The binder covers a patch of strands and loops on large ribosomal subunit protein bL21, a surface that mixes acidic side chains with hydrophobic ones. Every structure and binding effect described here is predicted by computation, not measured.

Target sequence: MYAVFQSGGKQHRVAEGQTVRLEKIEVAPGESVEFGDILMVSNGEDVKIGTPFVSGGKVTAEVVTHGRGEKVKIVKFRRRKHSRTQMGHRQWFTEVKITGISA

Starting antibody Fv: VH: QVQLQQSGAELVRPGASVTLSCKASGYDFIEYYVHWVKQTPVHGLEWIGTISLKQSFRAYNQKFKGKAILTAGKSSSTAYMELRSLTSEDSAVYYCTGKQDDEEYWGQGTLVTVSA VL: DVVMTQTPLSLPVSLGDQASISCRSSQSLDSSDGNTELHWYLQKPGQSPNLLIYKVSNRASGVPDRFSGSGSGTDFTLKISRVEAEDLGVYFCSQSNKSPPTFGGGTKLEIK

Binder residues are marked HC (heavy chain) or LC (light chain), and unmarked residues belong to the target. Numbering is sequential along each chain. Each variant is compared with the parent, the best design so far.

## HC 101 in CDR-H3

What does D to G at HC position 101 do, given that the aspartate has no lasting target contact? The variant comes out ahead in the prediction and becomes the parent. Glycine makes no lasting contact either, so any benefit is probably indirect, perhaps from removing negative charge near an acidic surface.

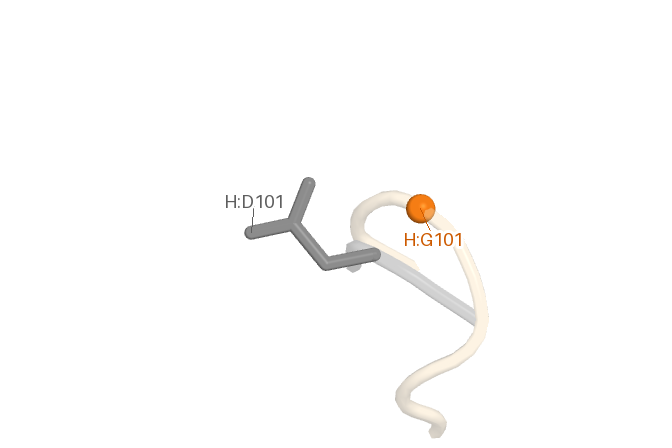
HC D to G at position 101, with no target residue near enough to draw; close-ups show old side chains in gray, new ones in orange and the target in blue. These views use one predicted model apiece and draw its polar contacts as dashes; the text counts only contacts that most of the models share.

## LC 99 in CDR-L3

LC S99 rests against G30 and E31 and hydrogen-bonds to E31. How does S to D at position 99 fare? It is computed to be strongly unfavorable. No reliable bound arrangement emerges, plausibly because the new carboxylate repels E31.

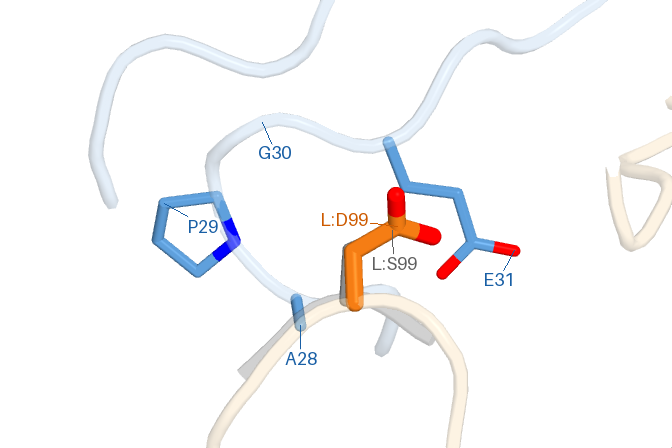
LC S to D at position 99, with target A28, P29, G30 and E31.

## HC 33 and LC 99

In CDR-H1, HC Y33 lies against E26 and hydrogen-bonds to its backbone, while LC S99 holds E31. What follows from Y to R at HC position 33 with S to P at LC position 99? The variant falls far behind in the prediction. Arginine forms a salt bridge with E26, but the binder shifts, bringing proline against K24, E26, V27 and H66. HC F57 loses V27 and HC W47 loses E31, so the rearrangement may cost more than it gains.

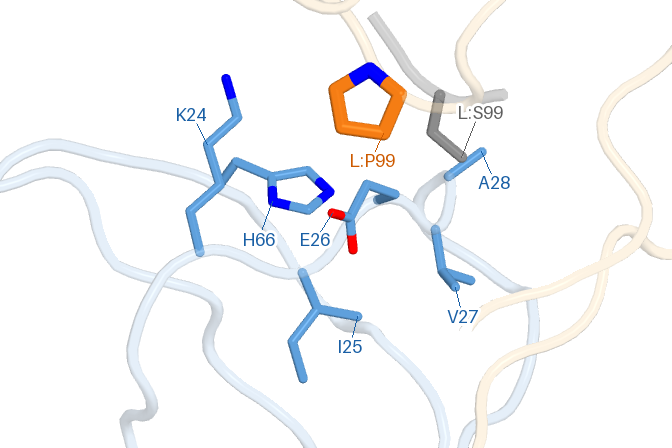
LC S to P at position 99, with the old binder overlaid on the new pose, near target K24 through A28 and H66.

## HC 56, LC 32 and LC 100

HC S56 in CDR-H2 hydrogen-bonds to D37 and the G36 backbone, LC S32 in CDR-L1 grazes T65 and H66, and LC P100 grazes E31. What about S to N at HC position 56, S to L at LC position 32 and P to V at LC position 100? Together they are computed to be unfavorable. Asparagine bonds to the backbones of Q6, G36 and D37, valine's backbone bonds to E31, and leucine finds no stable partner. Lost packing on G30, E31 and V33 may outweigh the new bonds.

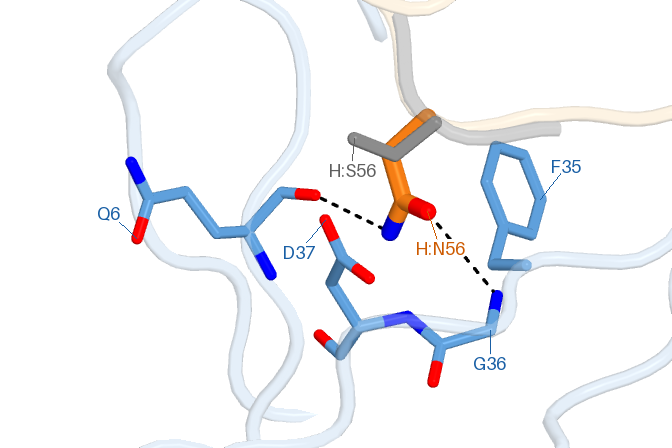
HC S to N at position 56, with target Q6, F35, G36 and D37.

## HC 58 in CDR-H2

HC R58 pairs with E34, backbone to backbone. Does R to F at position 58 matter? The prediction is about level, and the parent stays. Phenylalanine keeps the same bond, suggesting that the main chain does the work here.

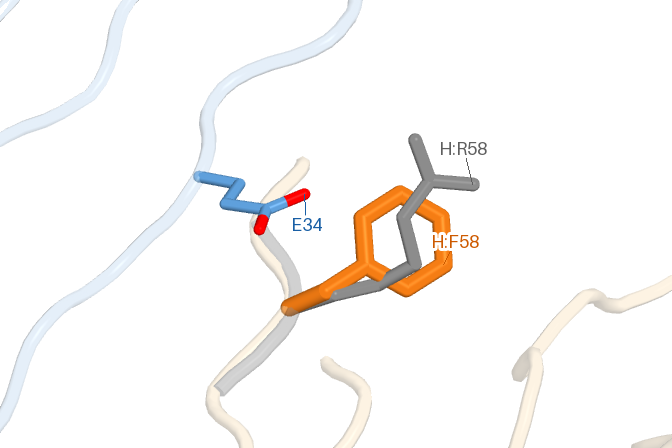
HC R to F at position 58, with target E34.

## HC 33 alone

What does Y to R at HC position 33 do by itself, replacing the ring that lies on E26? This variant comes out behind in the prediction. Arginine makes a salt bridge with E26, but the bond to that residue's backbone goes, as does packing elsewhere on G30, E31 and V33. Tyrosine's fit appears to be worth more than an opposite charge.

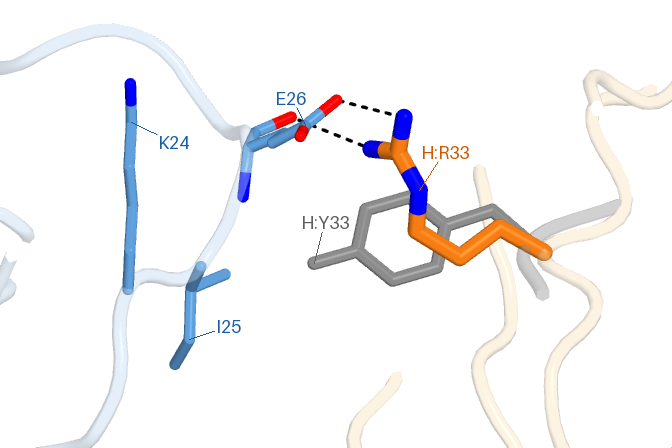
HC Y to R at position 33, with target K24, I25 and E26.

## HC 55 in CDR-H2

HC Q55 bonds to S7 through its main chain and also bonds to the K24 backbone. How does Q to Y at position 55 fare? The edit is computed to be favorable and is carried forward. Tyrosine keeps the S7 bond, lies against G8, E23 and I25, and hydrogen-bonds to E23. A broad ring with a polar tip seems well suited to this mixed surface.

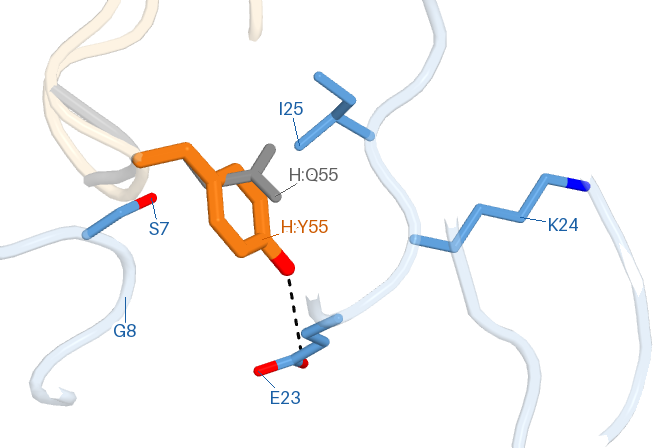
HC Q to Y at position 55, with target S7, G8, E23, K24 and I25.

## HC 54, HC 57 and LC 100

HC K54 pairs with the G8 backbone, HC F57 sits on I25, V27, V33 and F35, and LC P100 grazes E31. What happens with K to P at HC position 54, F to M at HC position 57 and P to R at LC position 100? The prediction puts this variant far behind. Proline keeps the G8 bond and arginine forms a salt bridge with E31, but methionine misses V27. HC Y55 also loses I25, and HC Y33 its bond to E26. A loosened hydrophobic center is one possible cause.

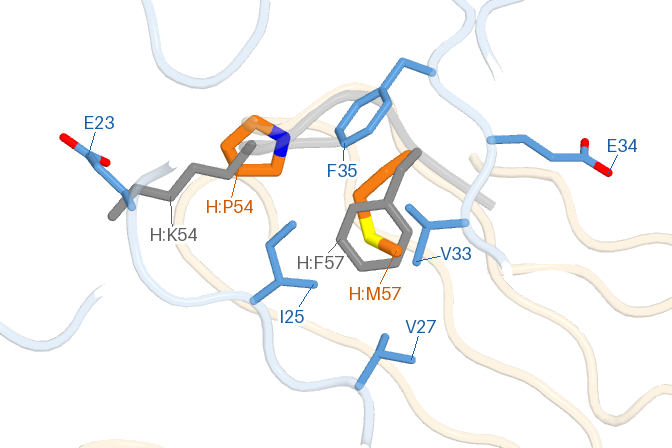
HC F to M at position 57 and K to P at position 54, with target E23, I25, V27 and V33 through F35.

## LC 100 alone

What if P to R at LC position 100, where proline only brushes E31, is the sole edit? It is computed to be unfavorable. The E31 salt bridge forms again, but HC W47 loses E31, HC F57 loses V33, and HC Y55 loses its bond to E23. The long side chain may unsettle the surrounding fit.

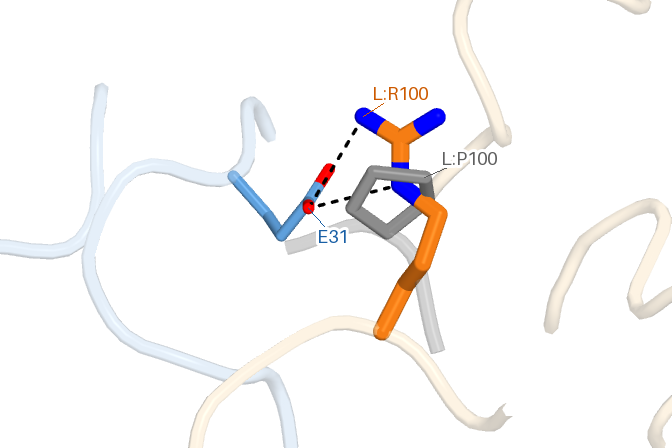
LC P to R at position 100, with target E31.

## HC 57 and LC 96

HC F57 covers the hydrophobic cluster, while LC S96 in CDR-L3 skims A28. What comes of F to P at HC position 57 with S to M at LC position 96? The variant roughly ties in the prediction and is not kept. Proline retains I25 and F35, and methionine skims A28 and P29. Backbone bonds to S7, G8 and E26 vanish, but HC H35 engages E26 and HC Y33 bonds to the K24 backbone, which may compensate.

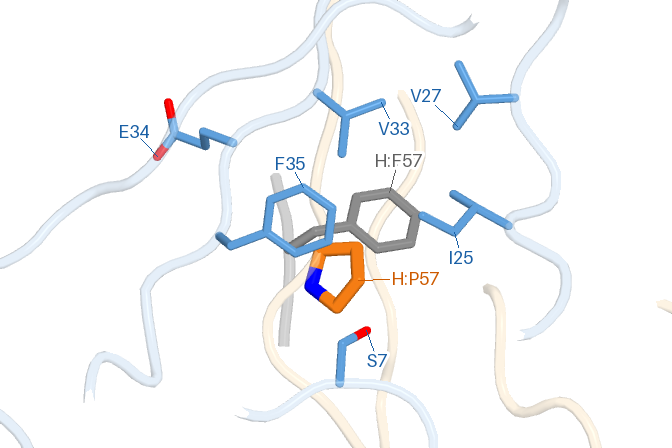
HC F to P at position 57, with target S7, I25, V27 and V33 through F35.

## LC 32 and LC 99

LC S32 lightly touches T65, and LC S99 hydrogen-bonds to E31. How do S to D at position 32 and S to A at position 99 fare? The pair comes out ahead in the prediction, and both edits join the parent. Alanine rests on G30 and E31 and pairs with the P29 backbone. The new aspartate has no lasting contact, though neighboring LC D33 gains H66. A small neutral residue may seat CDR-L3 well, but the edits cannot be credited separately.

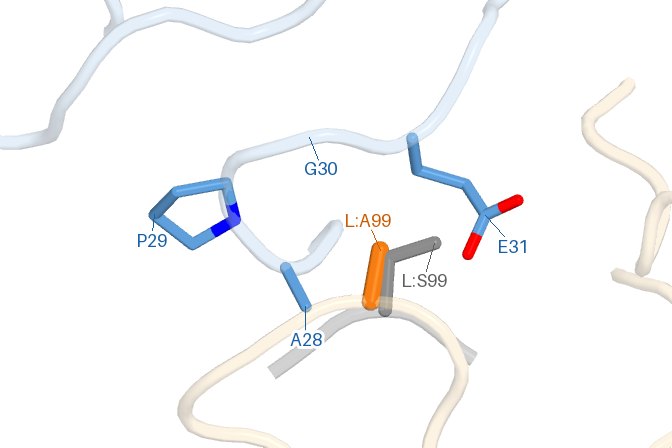
LC S to A at position 99, with target A28, P29, G30 and E31.

## HC 55 and LC 99

HC Y55 covers G8, E23 and I25, and LC A99 lies along P29 to E31. What do Y to Q at HC position 55 and A to S at LC position 99 do? This return to the starting residues is computed to be strongly unfavorable. Glutamine bonds to the E23 and K24 backbones but lacks the ring's packing. Serine regains its E31 bond while losing P29 and G30. Close packing seems to count for more than these polar contacts.

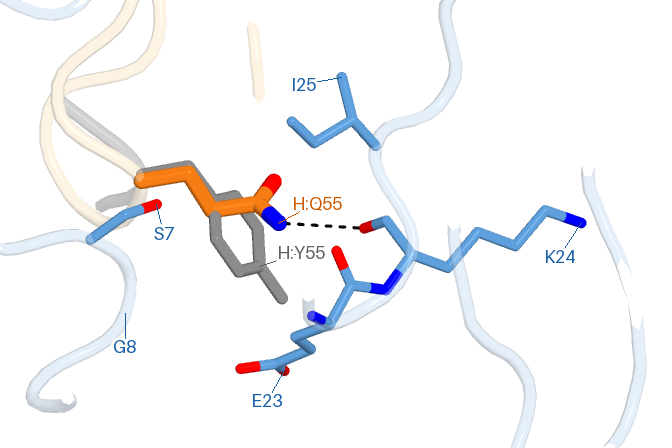
HC Y to Q at position 55, with target S7, G8, E23, K24 and I25.

## A larger ring at HC 58

What does R to W at HC position 58 do to the backbone pairing with E34? The prediction hardly moves, so the parent stands. Tryptophan keeps the pairing, adds a hydrogen bond to E34 and rests on E34 and G36. These extra contacts apparently add little.

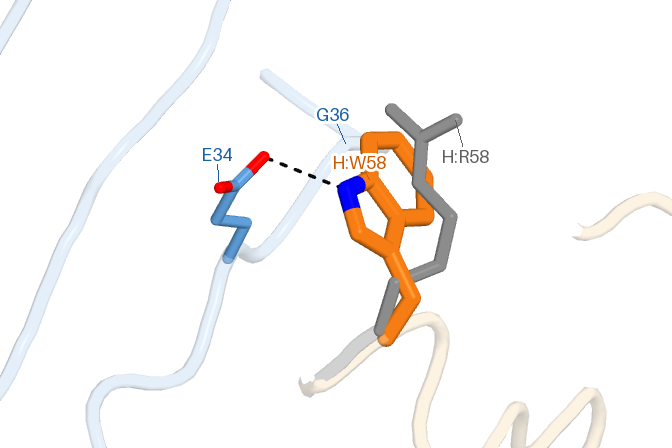
HC R to W at position 58, with target E34 and G36.

## HC 101 again

HC G101 just brushes E26. Does G to N at position 101 change anything? The variant is computed to be about equal and is set aside. Asparagine has no lasting contact, which fits the idea that the earlier gain came from losing a charge.

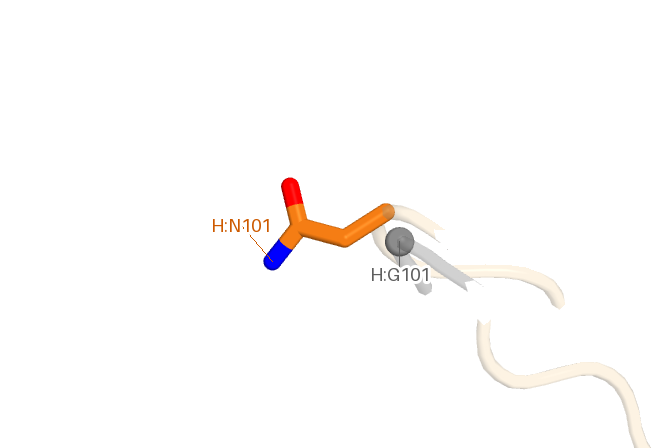
HC G to N at position 101, with no target residue near enough to draw.

## HC 56, 58 and 102

HC S56 bonds to G36 and D37, HC R58 pairs with E34, and HC D102 in CDR-H3 has no stable contact. What about S to A at position 56, R to I at position 58 and D to H at position 102? The prediction puts this variant ahead, making it the parent. Alanine gives up the D37 hydrogen bond but still touches D37, both backbone pairings survive, and histidine has no lasting partner. The contacts do not explain the gain, though removing another negative charge may help.

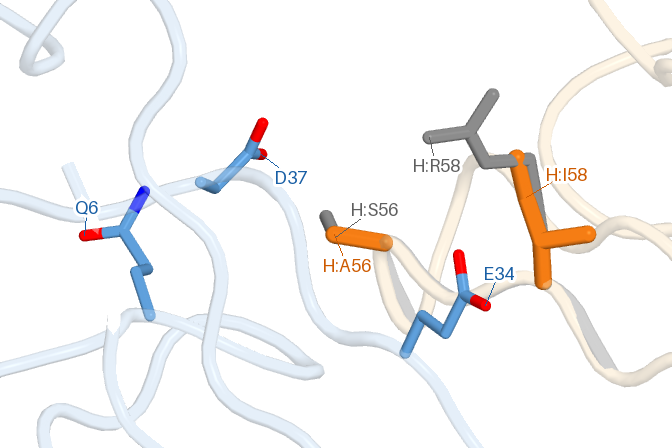
HC S to A at position 56 and R to I at position 58, with target Q6, E34 and D37.

## HC 55, HC 59 and LC 98

HC Y55 hydrogen-bonds to E23, HC A59 skims V27 and E31 to V33, and LC K98 skims A28 and P29. What follows from Y to M at HC position 55, A to L at HC position 59 and K to R at LC position 98? The combination is computed to be strongly unfavorable. Methionine keeps the packing but lacks the E23 bond, leucine presses on V27, E31 and V33, and arginine has no stable contact. Salt bridges appear at E23 and D37, while HC K99 loses one with E26 and HC W47 loses E31. The missing hydroxyl or crowding by leucine could be responsible.

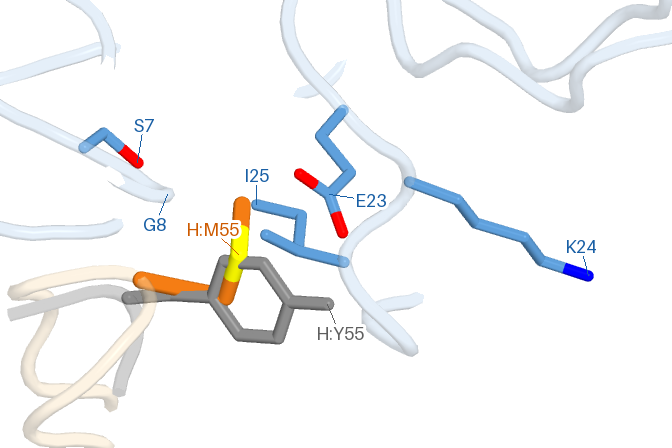
HC Y to M at position 55, with target S7, G8, E23, K24 and I25.

## HC 57 alone

HC F57 spans I25, V27, V33 and F35. How does F to W at position 57 fare? It comes out far behind in the prediction. Tryptophan misses V33, while HC Y55 loses I25, LC D33 loses H66 and LC A99 loses its P29 bond. The larger ring probably pries neighboring contacts apart.

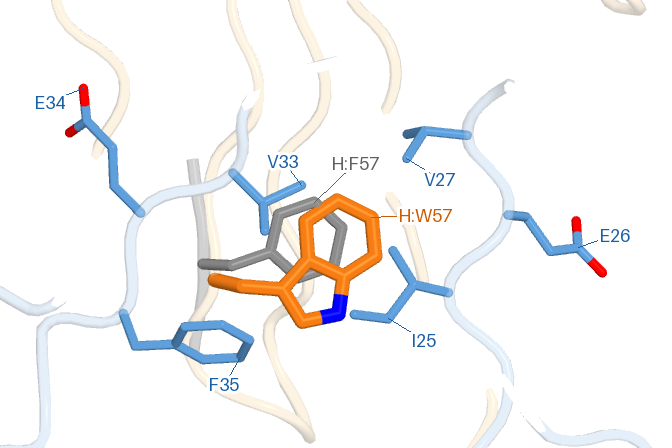
HC F to W at position 57, with target I25 through V27 and V33 through F35.

## HC 33, HC 101 and LC 100

HC Y33 bonds to the E26 backbone, HC G101 brushes E26, and LC P100 brushes E31. What results from Y to E at HC position 33, G to P at HC position 101 and P to T at LC position 100? The variant is computed to be strongly unfavorable. Threonine bonds to E31 and proline has no lasting contact. Glutamate lies against E26 without the backbone bond, LC E37 also comes close to E26, and HC Y60 and HC K65 lose E34. Repulsion among the clustered acids is a likely contributor.

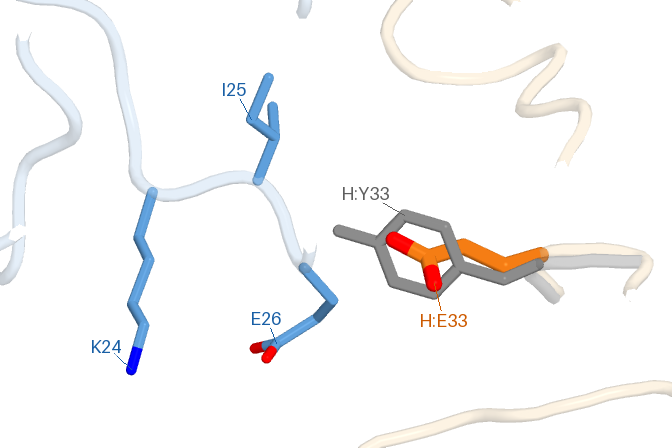
HC Y to E at position 33, with target K24, I25 and E26.

## What the target favors

The best design overall carries HC Y55, A56, I58, G101 and H102, with LC D32 and A99. It comes out far ahead of the start in the prediction, with a confidently modelled interface.

Final sequences: VH: QVQLQQSGAELVRPGASVTLSCKASGYDFIEYYVHWVKQTPVHGLEWIGTISLKYAFIAYNQKFKGKAILTAGKSSSTAYMELRSLTSEDSAVYYCTGKQGHEEYWGQGTLVTVSA VL: DVVMTQTPLSLPVSLGDQASISCRSSQSLDSDDGNTELHWYLQKPGQSPNLLIYKVSNRASGVPDRFSGSGSGTDFTLKISRVEAEDLGVYFCSQSNKAPPTFGGGTKLEIK

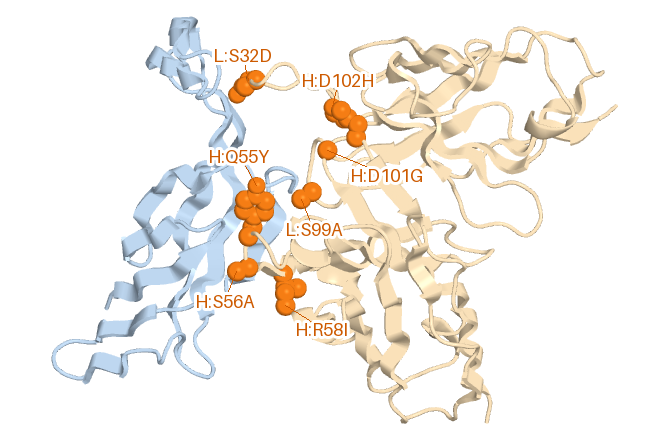
The final complex, with the target in pale blue, the binder in pale orange and changed side chains as orange spheres.

The predictions favor an interface centered on CDR-H2. Tyrosine at HC 55 covers G8, E23 and I25 and bonds to E23, while phenylalanine at HC 57 fits I25, V27, V33 and F35. HC 54, 56 and 58 pair with the target backbone, and HC 58 accepts varied side chains.

Around this center, the predictions favor tyrosine at HC 33 against E26, a small neutral residue at LC 99 and proline at LC 100. HC K65 and HC K99 supply salt bridges to E34 and E26, and HC W47, HC Y60 and LC D33 add packing.

They disfavor acids facing E26 or E31, aspartate at HC 101 and tryptophan at HC 57. They also disfavor arginine at HC 33 or LC 100, where a new salt bridge comes with the loss of existing contacts.